Nineteen trials on a computed minibinder for a bacterial decarboxylase

The target is 2-oxo-4-hydroxy-4-carboxy-5-ureidoimidazoline decarboxylase from the Terrabacteria group, possibly one domain of it: MRLEALNLSSREAFVKSLGWVFEGSPWVAEETWPTRPWNNVDTLHAAMCAMVERAPIARKLALIRAHPDLGSRAKMAQASLSEQKGAGLDQLSPEEYERLQHRNREYAQKFGFPFILAVKGKTKEEVFAALEERLGRSKEEELETALAQIYAIAGFRLREAIEEGAA
The binder is a minibinder of 63 residues, and the starting design reads: QKSKEEKLFEKIKQVYAFFLAALALIKNGKNFDYDGISREEFKKAAMKVVKRMMKSLLKEIKQ

The two are predicted to dock like this:
């Protein structure tokens, strides 16, 4: 889709087009729409992230908790499926799968939300290493990290979905 | 096949582009009317996003 068309879209059409960018959280796109027009994708990205950042903690937690576990075989959004396939998380051995599910449960028990990682460009070994390292962090630190990862994911999704005019 | 350094450089470029975009939004307050968005709240939020993204990047560099 073209950024120029998004700048001219109604709120409803905009939310239909980009409401998926933040997992289970179309309110992000809805709240971002009044900040139109955007000169480039990075400006749109920054505006969407600002809507999340200014939201109450309960909304931030709902957004974080809407994400599927990495390597999950449960049904998930098409964008999450594509991203995890790129990291090989749909091709885990039975041992790798069980190890990842165990670590996901440990993370969720410790922090009260799922392990969030922008997996684009990462190997499954890098995913496991990141999870091991982050399990040792504080709850406050991991809330900050989860949001940063969500912002990174949104940036990848926007740059893949949106075409700009000539630079 | 991008190297570890090339992947890191791409992330640095993305954070820098994001920082410039956030500055443009803060400077251009006319793009935010009264439809449920306080200009001051948006400025604070944009700065917090920049801080959060920079902090995350610095942790990756140290690893």
């Amino acid at each position: 889709m073209r950024l120029e068309a998004l700048n001219l879209s109604s709120r409803e059409a905009f939310v239909k087009s980009l409401g998926w960018v933040f997992e289970g959280s179309p309110w992000v796109a809805e709240e971002t729409w009044p900040t139109r027009p955007w000169n480039n994708v990075d400006t749109l990205h920054a505006a969407m992230c600002a809507m999340v950042e200014r939201a109450p903690i309960a909304r931030k937690l709902a957004l974080i908790r809407a994400h599927p576990d990495l390597g999950s075989r449960a049904k998930m959004a098409q964008a999450s499926l594509s991203e995890q396939k790129g990291a090989g998380l749909d091709q885990l051995s039975p041992e790798e799968y069980e190890r990842l599910q165990h670590r996901n449960r440990e993370y969720a028990q410790k922090f009260g939300f799922p392990f969030i990682l922008a997996v684009k460009g990462k190997t499954k070994e890098e995913v496991f290493a990141a999870l091991e390292e982050r399990l040792g962090r504080s709850k406050e630190e991991e809330l900050e990290t989860a949001l940063a990862q969500i912002y990174a994911i949104a940036g990848f999704r926007l740059r893949e979905a949106i075409e700009e005019g000539a630079a | 096949q991008k190297s570890k350094e090339e992947k890191l450089f791409e992330k640095i470029k993305q954070v820098y582009a994001f920082f410039l975009a956030a500055l443009a939004l803060i400077k251009n307050g006319k793009n935010f009317d009264y439809d449920g968005i306080s200009r001051e709240e948006f400025k604070k939020a944009a700065m917090k996003v920049v801080k959060r993204m920079m902090k995350s990047l610095l942790k990756e560099i140290k690893q």

The enzyme belongs to the pathway that breaks down uric acid. The structures and binding effects described here are plausible, but all of them are computed predictions and none has been measured.

The site is mostly helical. Its center is a small-residue surface on the target, with Thr43, Ala46, Ala47, Cys49 and Ala50, bordered by Thr35, Pro34 and Met51. Around it lie charged target residues: Arg11, Glu53, Arg54, Glu126, Arg137, Glu141 and Glu144. Tyr151, Ala152 and Phe156 form a further, partly aromatic patch. The binder lays two helices across this surface. From helix 1, Phe18, Ala21 and Leu25 meet the small-residue center. From helix 2, Phe42, Ala45 and Val49 approach the same region, while Glu41, Arg52, Lys55 and Lys59 form salt bridges with the target's charged rim. Each trial altered the parent sequence, meaning the best design so far, and its edits were carried forward only if the modelled interface improved.

Trial 1 made the edit Ala17Thr in helix 1, and the modelled interface stayed level, so the parent sequence was kept. Ala17 had only a marginal contact with target Asp42, and Thr17 rested against it more fully. A small polar side chain seems to be tolerated beside this acidic residue, but the extra contact brought no predicted gain.

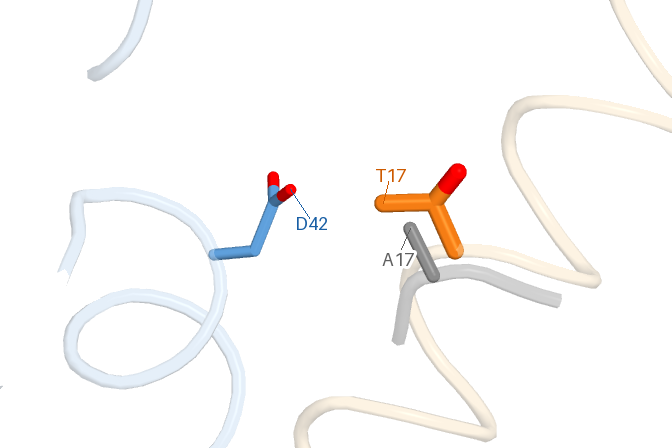
Close-up of Ala17Thr, with the old side chain in gray, the new one in orange and target residue Asp42 in blue. Dashes in these pictures mark polar contacts in a single prediction; a bond that most other predictions lack is treated as absent in the text.

Trial 2 tested Leu25Met, also in helix 1, and the modelled interface deteriorated. Leu25 had nestled against target Thr43, Ala46 and Ala47; Met25 kept the first and last but lost Ala46. Binder Lys59 also lost some of its contact with Glu141. Methionine is just as greasy but more flexible, which may suit this spot less well. Leu25 stayed.

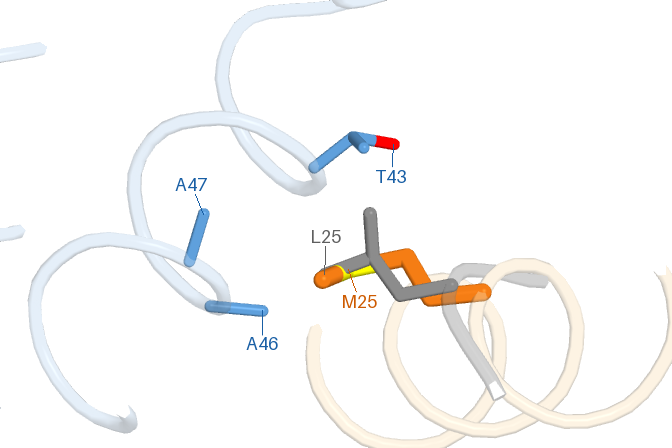
Close-up of Leu25Met, with target residues Thr43, Ala46 and Ala47.

Trial 3 combined Ala21Val in helix 1 with Ala46Lys in helix 2. The modelled interface deteriorated sharply, and both edits were dropped. In the parent sequence, Ala21 sat against target Asp42 and Thr43, and binder Ala46 just reached target Ala50. The variant gave no reliable placement on the target, so its contacts cannot be read. A charged lysine facing a small, nonpolar surface is one possible cause, but the two edits were not separated.

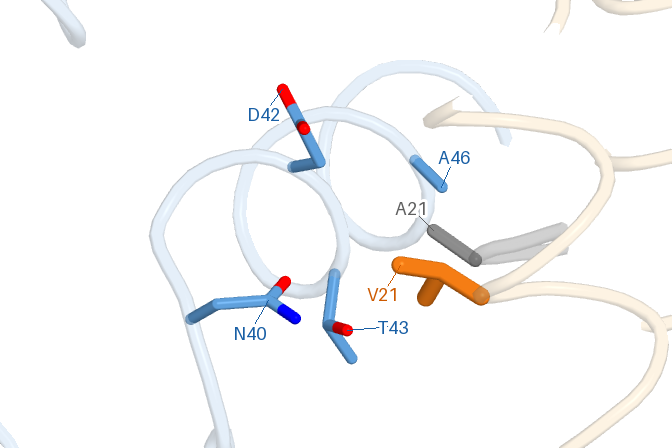
Close-up of Ala21Val, with the variant laid onto the earlier design's pose and target residues Asn40, Asp42, Thr43 and Ala46.

Trial 4 paired Ala17Lys with Ala21Ile, and again the modelled interface deteriorated. Lys17 came near target Arg159, a like charge. Ile21 gave up Asp42 and Thr43 for target Ala46, while Phe18 lost His45 and Ala46. Binder Asn28 gained Thr43, which did not make up the difference. The larger side chains may have shifted helix 1, though neither edit can be blamed alone. The parent sequence was unchanged.

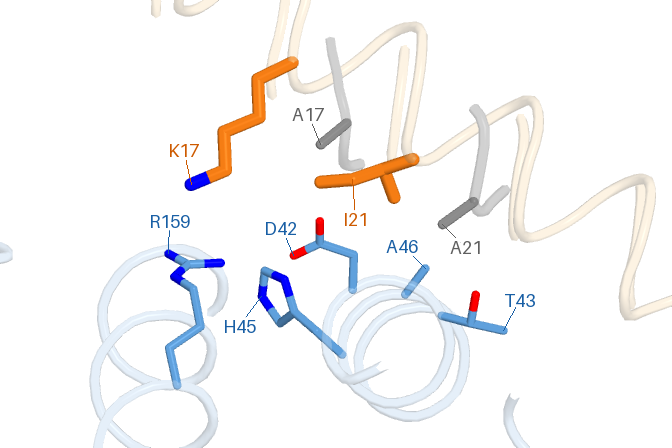
Close-up of Ala17Lys and Ala21Ile, with target residues Asp42, Thr43, His45, Ala46 and Arg159.

In trial 5 the edits were Leu25Phe and Ala46Gly, and the modelled interface deteriorated. Phe25 still touched target Thr43 and Ala47 but not Ala46, and Gly46 lost the slight contact that binder Ala46 had made with target Ala50. An aromatic ring may be too bulky at position 25, but the glycine could have contributed as well. Neither edit was kept.

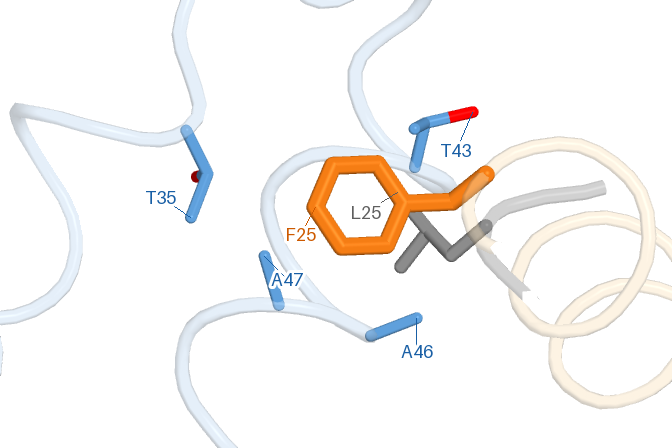
Close-up of Leu25Phe, with target residues Thr35, Thr43, Ala46 and Ala47.

Trial 6 changed one helix 1 residue, Gln14Ile, and the modelled interface deteriorated. Gln14 had lightly touched target Phe156 and Arg159. The isoleucine variant had no dependable pose, so its contacts say little. One reading is that a polar side chain suits this edge better than a purely greasy one. Gln14 remained.

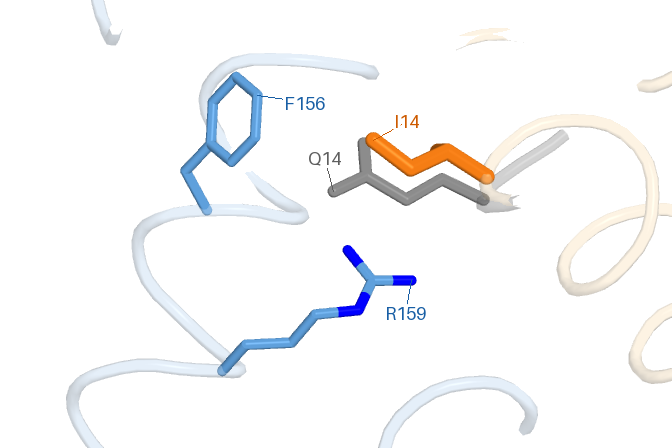
Close-up of Gln14Ile, with target residues Phe156 and Arg159.

Trial 7 brought together two helix 2 edits, Ala45Asp and Lys59Arg; the modelled interface deteriorated. Asp45 formed a salt bridge with target Arg54 but lost Ala50. Arg59 kept the salt bridge to Glu141, added one to Glu144, and still lay near the like-charged Arg137. On paper the charges look better matched, so the contacts do not explain the result. The parent sequence carried on as before.

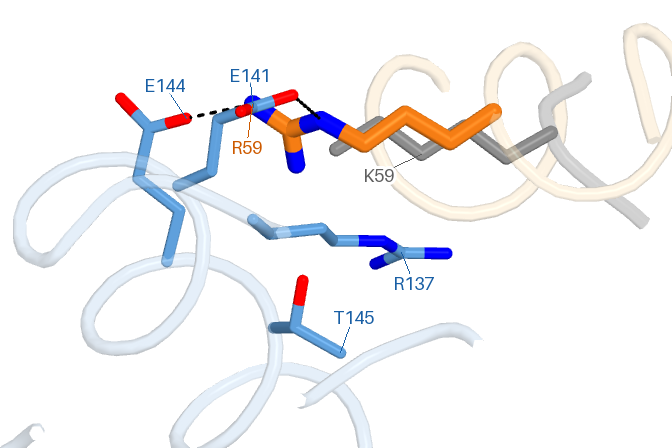
Close-up of Lys59Arg, with target residues Arg137, Glu141, Glu144 and Thr145.

Trial 8 replaced an aromatic loop residue with an acidic one, Phe32Asp, and the modelled interface was essentially unchanged. Phe32 had leaned on target Thr35, whereas Asp32 had no lasting contact with the target. Binder Phe42 picked up Thr35 instead, which may be why the loss cost so little. Without a gain, the edit was not carried forward.

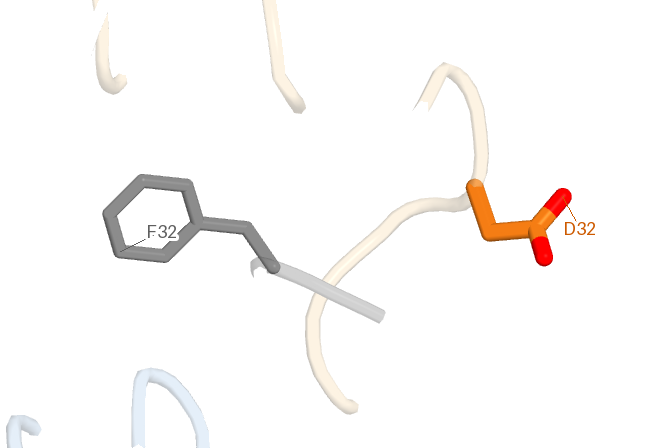
Close-up of Phe32Asp, with the old binder laid onto the new pose and no target residue close enough to be drawn.

Trial 9 joined Ala45Gly to Val49Leu in helix 2, and the modelled interface deteriorated. Gly45 kept only faint contact with target Ala50 and Glu53. Leu49 held on to Cys49, Glu53 and Tyr151 and added target Ala46. The longer side chain therefore gained contact while the glycine lost it, and the smaller surface at position 45 may have mattered more. The edits were not tested apart, and both were discarded.

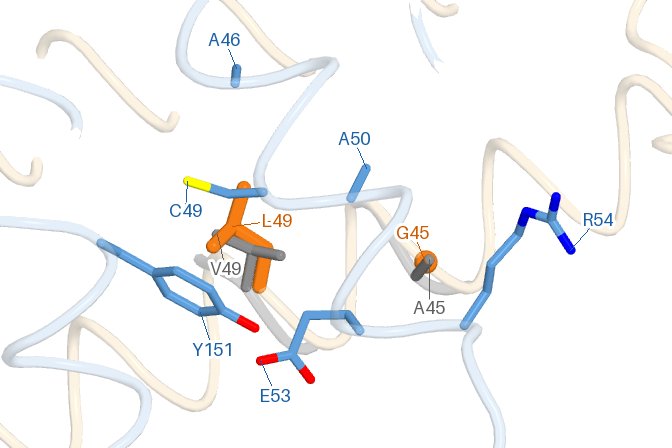
Close-up of Ala45Gly and Val49Leu, with target residues Ala46, Cys49, Ala50, Glu53, Arg54 and Tyr151.

Trial 10 shortened two helix 1 side chains, Phe18Ile and Leu25Ala, and the modelled interface deteriorated. Ile18 touched only target His45, having lost Ala46 and Cys49, and Ala25 reached nothing steadily. Binder Met53 gained Ala152, but Ala45 lost Arg54 and Arg52 lost Tyr151. Removing so much greasy surface probably weakened the packing. The parent sequence kept Phe18 and Leu25.

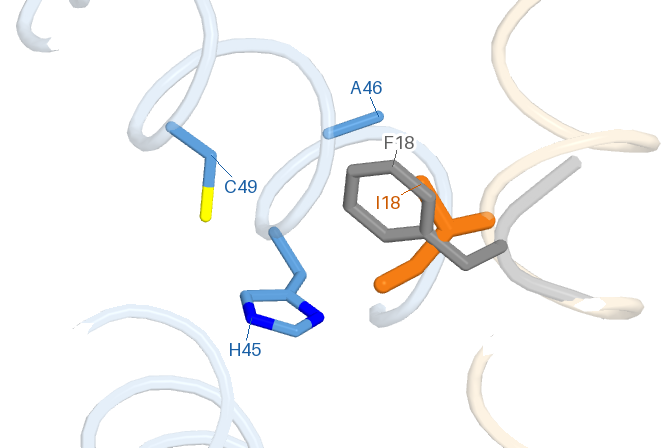
Close-up of Phe18Ile, with target residues His45, Ala46 and Cys49.

Trial 11 made Lys7Ala and Phe18Lys, both in helix 1, and the modelled interface deteriorated. Ala7 lost the slight contacts of Lys7 with target Gly121 and Glu126. Lys18 formed a salt bridge with Asp42 and still touched His45, but it lost Ala46 and Cys49 and sat near the like-charged Arg159. The new salt bridge apparently did not repay the lost nonpolar contact, though the two edits remain entangled. Both were abandoned.

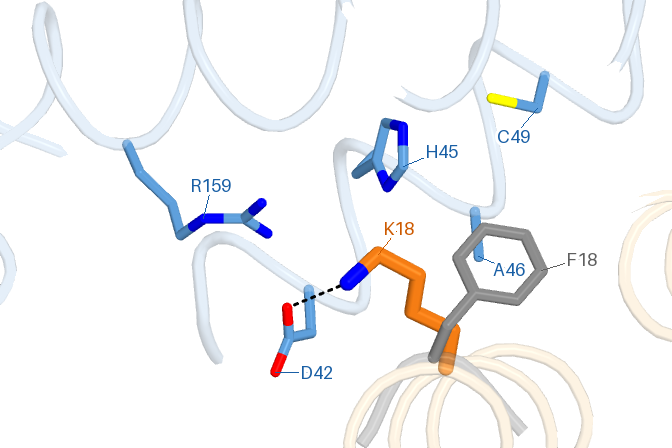
Close-up of Phe18Lys, with target residues Asp42, His45, Ala46, Cys49 and Arg159.

Trial 12 put Ala17Leu together with Leu25Met, and the modelled interface deteriorated. No trustworthy pose emerged, so the new contacts are unknown. Leu25Met had already been unfavorable by itself, and this trial does not show whether Leu17 added to the harm. The parent sequence stood.

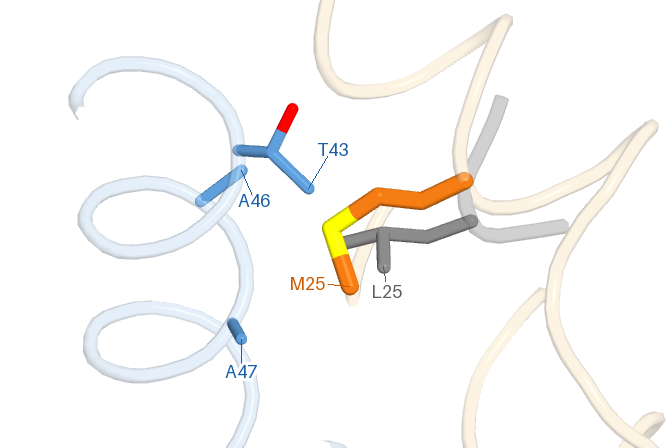
Close-up of Leu25Met, with target residues Thr43, Ala46 and Ala47.

Trial 13 tested Phe18Ile alone, and this time the modelled interface improved, so Ile18 entered the parent sequence. Ile18 kept target His45 and Ala46 and gave up Cys49, while binder Phe42 gained Thr35. A smaller, branched side chain may simply fit better here, although the contacts alone do not prove it. The result also suggests that Leu25Ala was the costly half of the earlier pair.

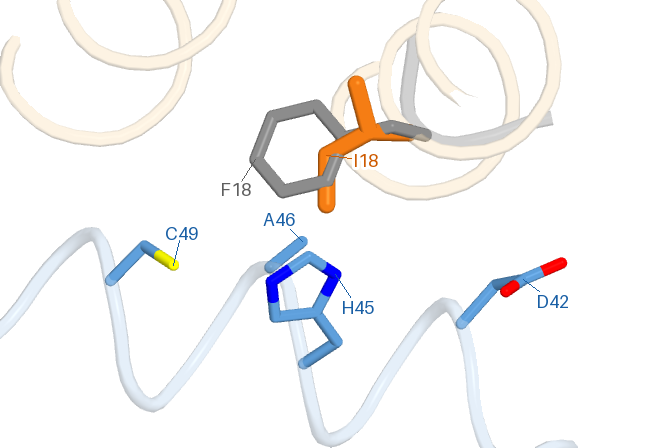
Close-up of Phe18Ile, with target residues Asp42, His45, Ala46 and Cys49.

Trial 14 made Asp33Glu in the loop and Phe42Tyr in helix 2, and the modelled interface neither gained nor lost appreciably. Residue 33 touched nothing on the target before or after. Tyr42 kept Ala47, Ala50 and Met51 but lost Thr35. Binder Asp35 gained a salt bridge with Arg11, while Ala21 lost Thr43. An aromatic ring was retained at 42, which may explain the small effect. Neither edit was adopted.

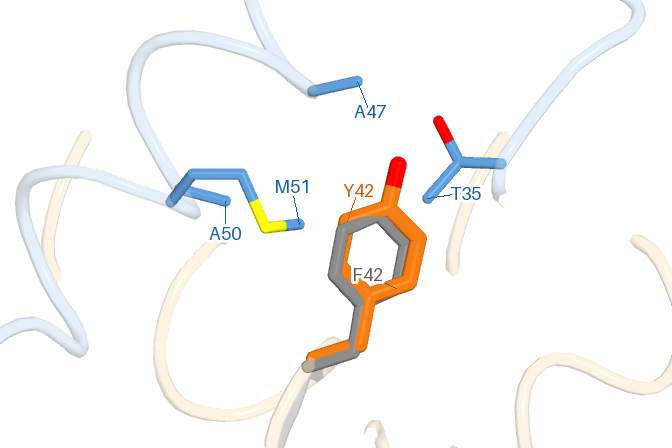
Close-up of Phe42Tyr, with target residues Thr35, Ala47, Ala50 and Met51.

Trial 15 was the single edit Val49Lys in helix 2, and the modelled interface deteriorated severely. Val49 had sat among target Cys49, Glu53 and Tyr151. With lysine there, no credible pose was found. A charged side chain is probably costly in this largely nonpolar spot, even with Glu53 nearby. Val49 was retained.

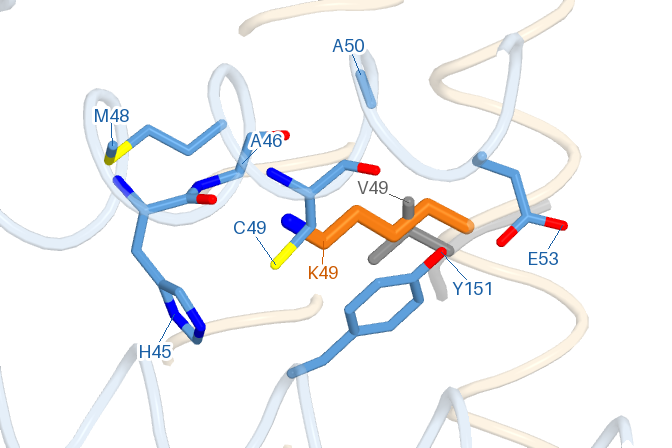
Close-up of Val49Lys, with the variant laid onto the earlier design's pose and target residues His45, Ala46, Met48, Cys49, Ala50, Glu53 and Tyr151.

Trial 16 combined Ala45Ile and Lys48Met in helix 2, and the modelled interface deteriorated. Ile45 added Glu53 to its contacts with Ala50 and Arg54, and Met48 still lay against Glu53. Elsewhere, Ile37 lost Met51, Glu41 lost its salt bridge with Arg54, and Phe42 lost Thr35. The bulkier residue 45 may have pushed its neighbors aside, but the pair was not separated. The parent sequence did not change.

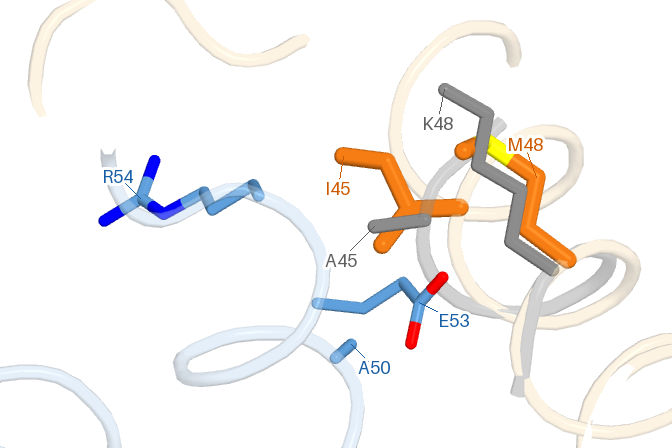
Close-up of Ala45Ile and Lys48Met, with target residues Ala50, Glu53 and Arg54.

Trial 17 made Ala46Leu and Lys55Arg in helix 2, and the modelled interface improved greatly; both edits joined the parent sequence. Leu46 now pressed against target Ala46 and Ala50, where binder Ala46 had scarcely reached. Arg55 kept the salt bridge to Glu144 and gained closer contact with it. Gln14 also gained Ala152, while Ala45 lost Arg54. Extra greasy surface from Leu46 is a likely contributor, but the trial does not divide the credit.

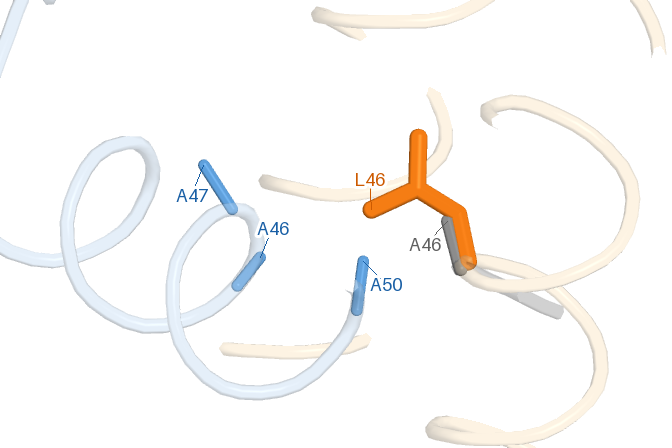
Close-up of Ala46Leu, with target residues Ala46, Ala47 and Ala50.

Trial 18 made Gln14Asn and Leu25Ala in helix 1, and the modelled interface deteriorated badly. In the parent sequence, the Gln14 side chain hydrogen-bonded to the backbone of target Ala152 and touched Phe156; the shorter Asn14 only grazed Arg159. Ala25 lost Thr43 and Ala47. Ile18 also lost Ala46, and Glu41 its salt bridge with Arg54. Both side chains were probably too short, though their shares are unknown. Gln14 and Leu25 stayed.

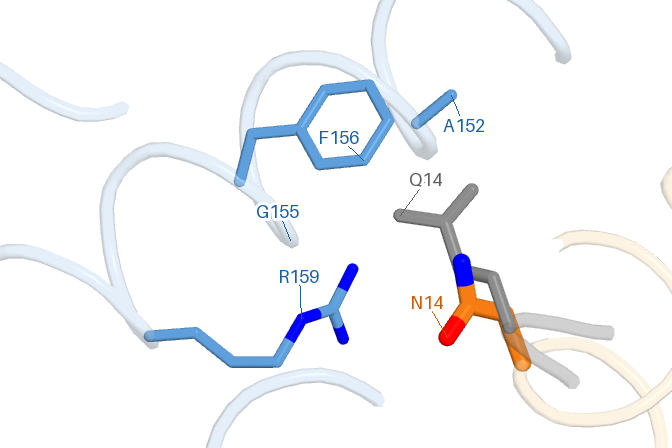
Close-up of Gln14Asn, with target residues Ala152, Gly155, Phe156 and Arg159.

Trial 19 made Lys4Arg and Val15Tyr in helix 1, and the modelled interface deteriorated. Neither position touched the target before or after. The losses lay elsewhere: Gln14 from Ala152, Leu25 from Ala47 and Val49 from Tyr151. The contacts do not show how the edits caused them, and the parent sequence was left as it was.

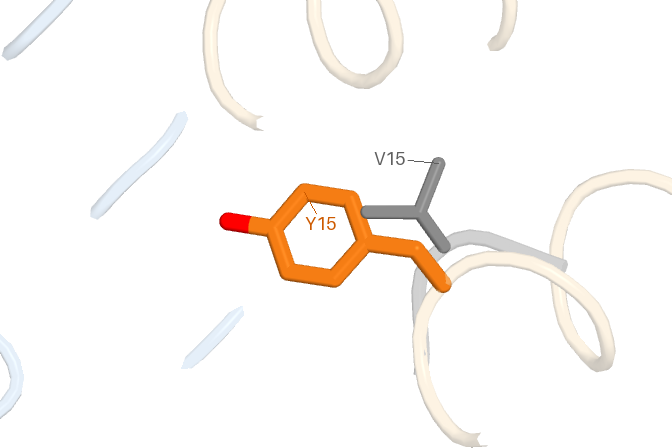
Close-up of Val15Tyr, with no target residue close enough to be drawn.

The overall best is therefore the design from trial 17, which carries Phe18Ile, Ala46Leu and Lys55Arg and is predicted to be far better than the start: QKSKEEKLFEKIKQVYAIFLAALALIKNGKNFDYDGISREEFKKALMKVVKRMMRSLLKEIKQ

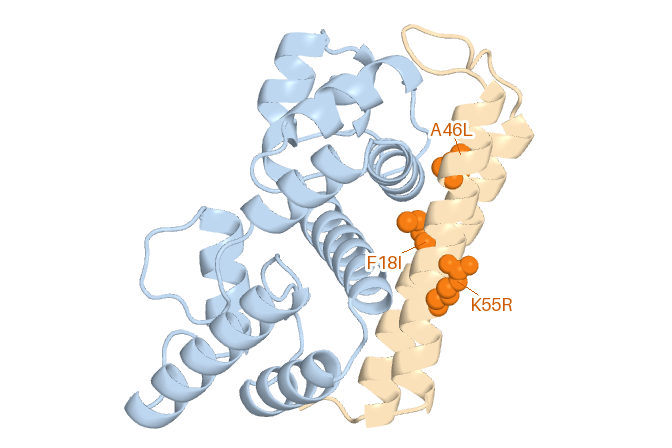
The whole final complex, with the target in pale blue, the binder in pale orange and the side chains that differ from the start as orange spheres.

For this target, the predictions favor a binder that covers the small-residue center with fitted, nonpolar side chains. Leucine was the best choice tried at 25: methionine alone was worse, and phenylalanine and alanine fared poorly in combinations. Isoleucine is favored over phenylalanine at 18. Leucine at 46 came with the largest gain, though alongside Lys55Arg. Position 49 wants a nonpolar residue such as valine, and lysine there was strongly unfavorable. Position 42 accepts phenylalanine or, paired with a loop edit, tyrosine. Alanine remained the choice at 21 and 45, where every replacement failed, though always with a second edit.

Around that center, charge and polarity should match the target. Arg52, Arg55 and Lys59 face Glu53, Glu144 and Glu141, Glu41 faces Arg54, and Lys7 pairs with Glu126 in the final model. Glutamine at 14 is favored for reaching Ala152; isoleucine was worse, and asparagine fell in a losing pair. What to avoid is lysine against the nonpolar center, trimming Leu25, and assuming that an added salt bridge or contact must help, since several variants gained one and were still predicted to be worse.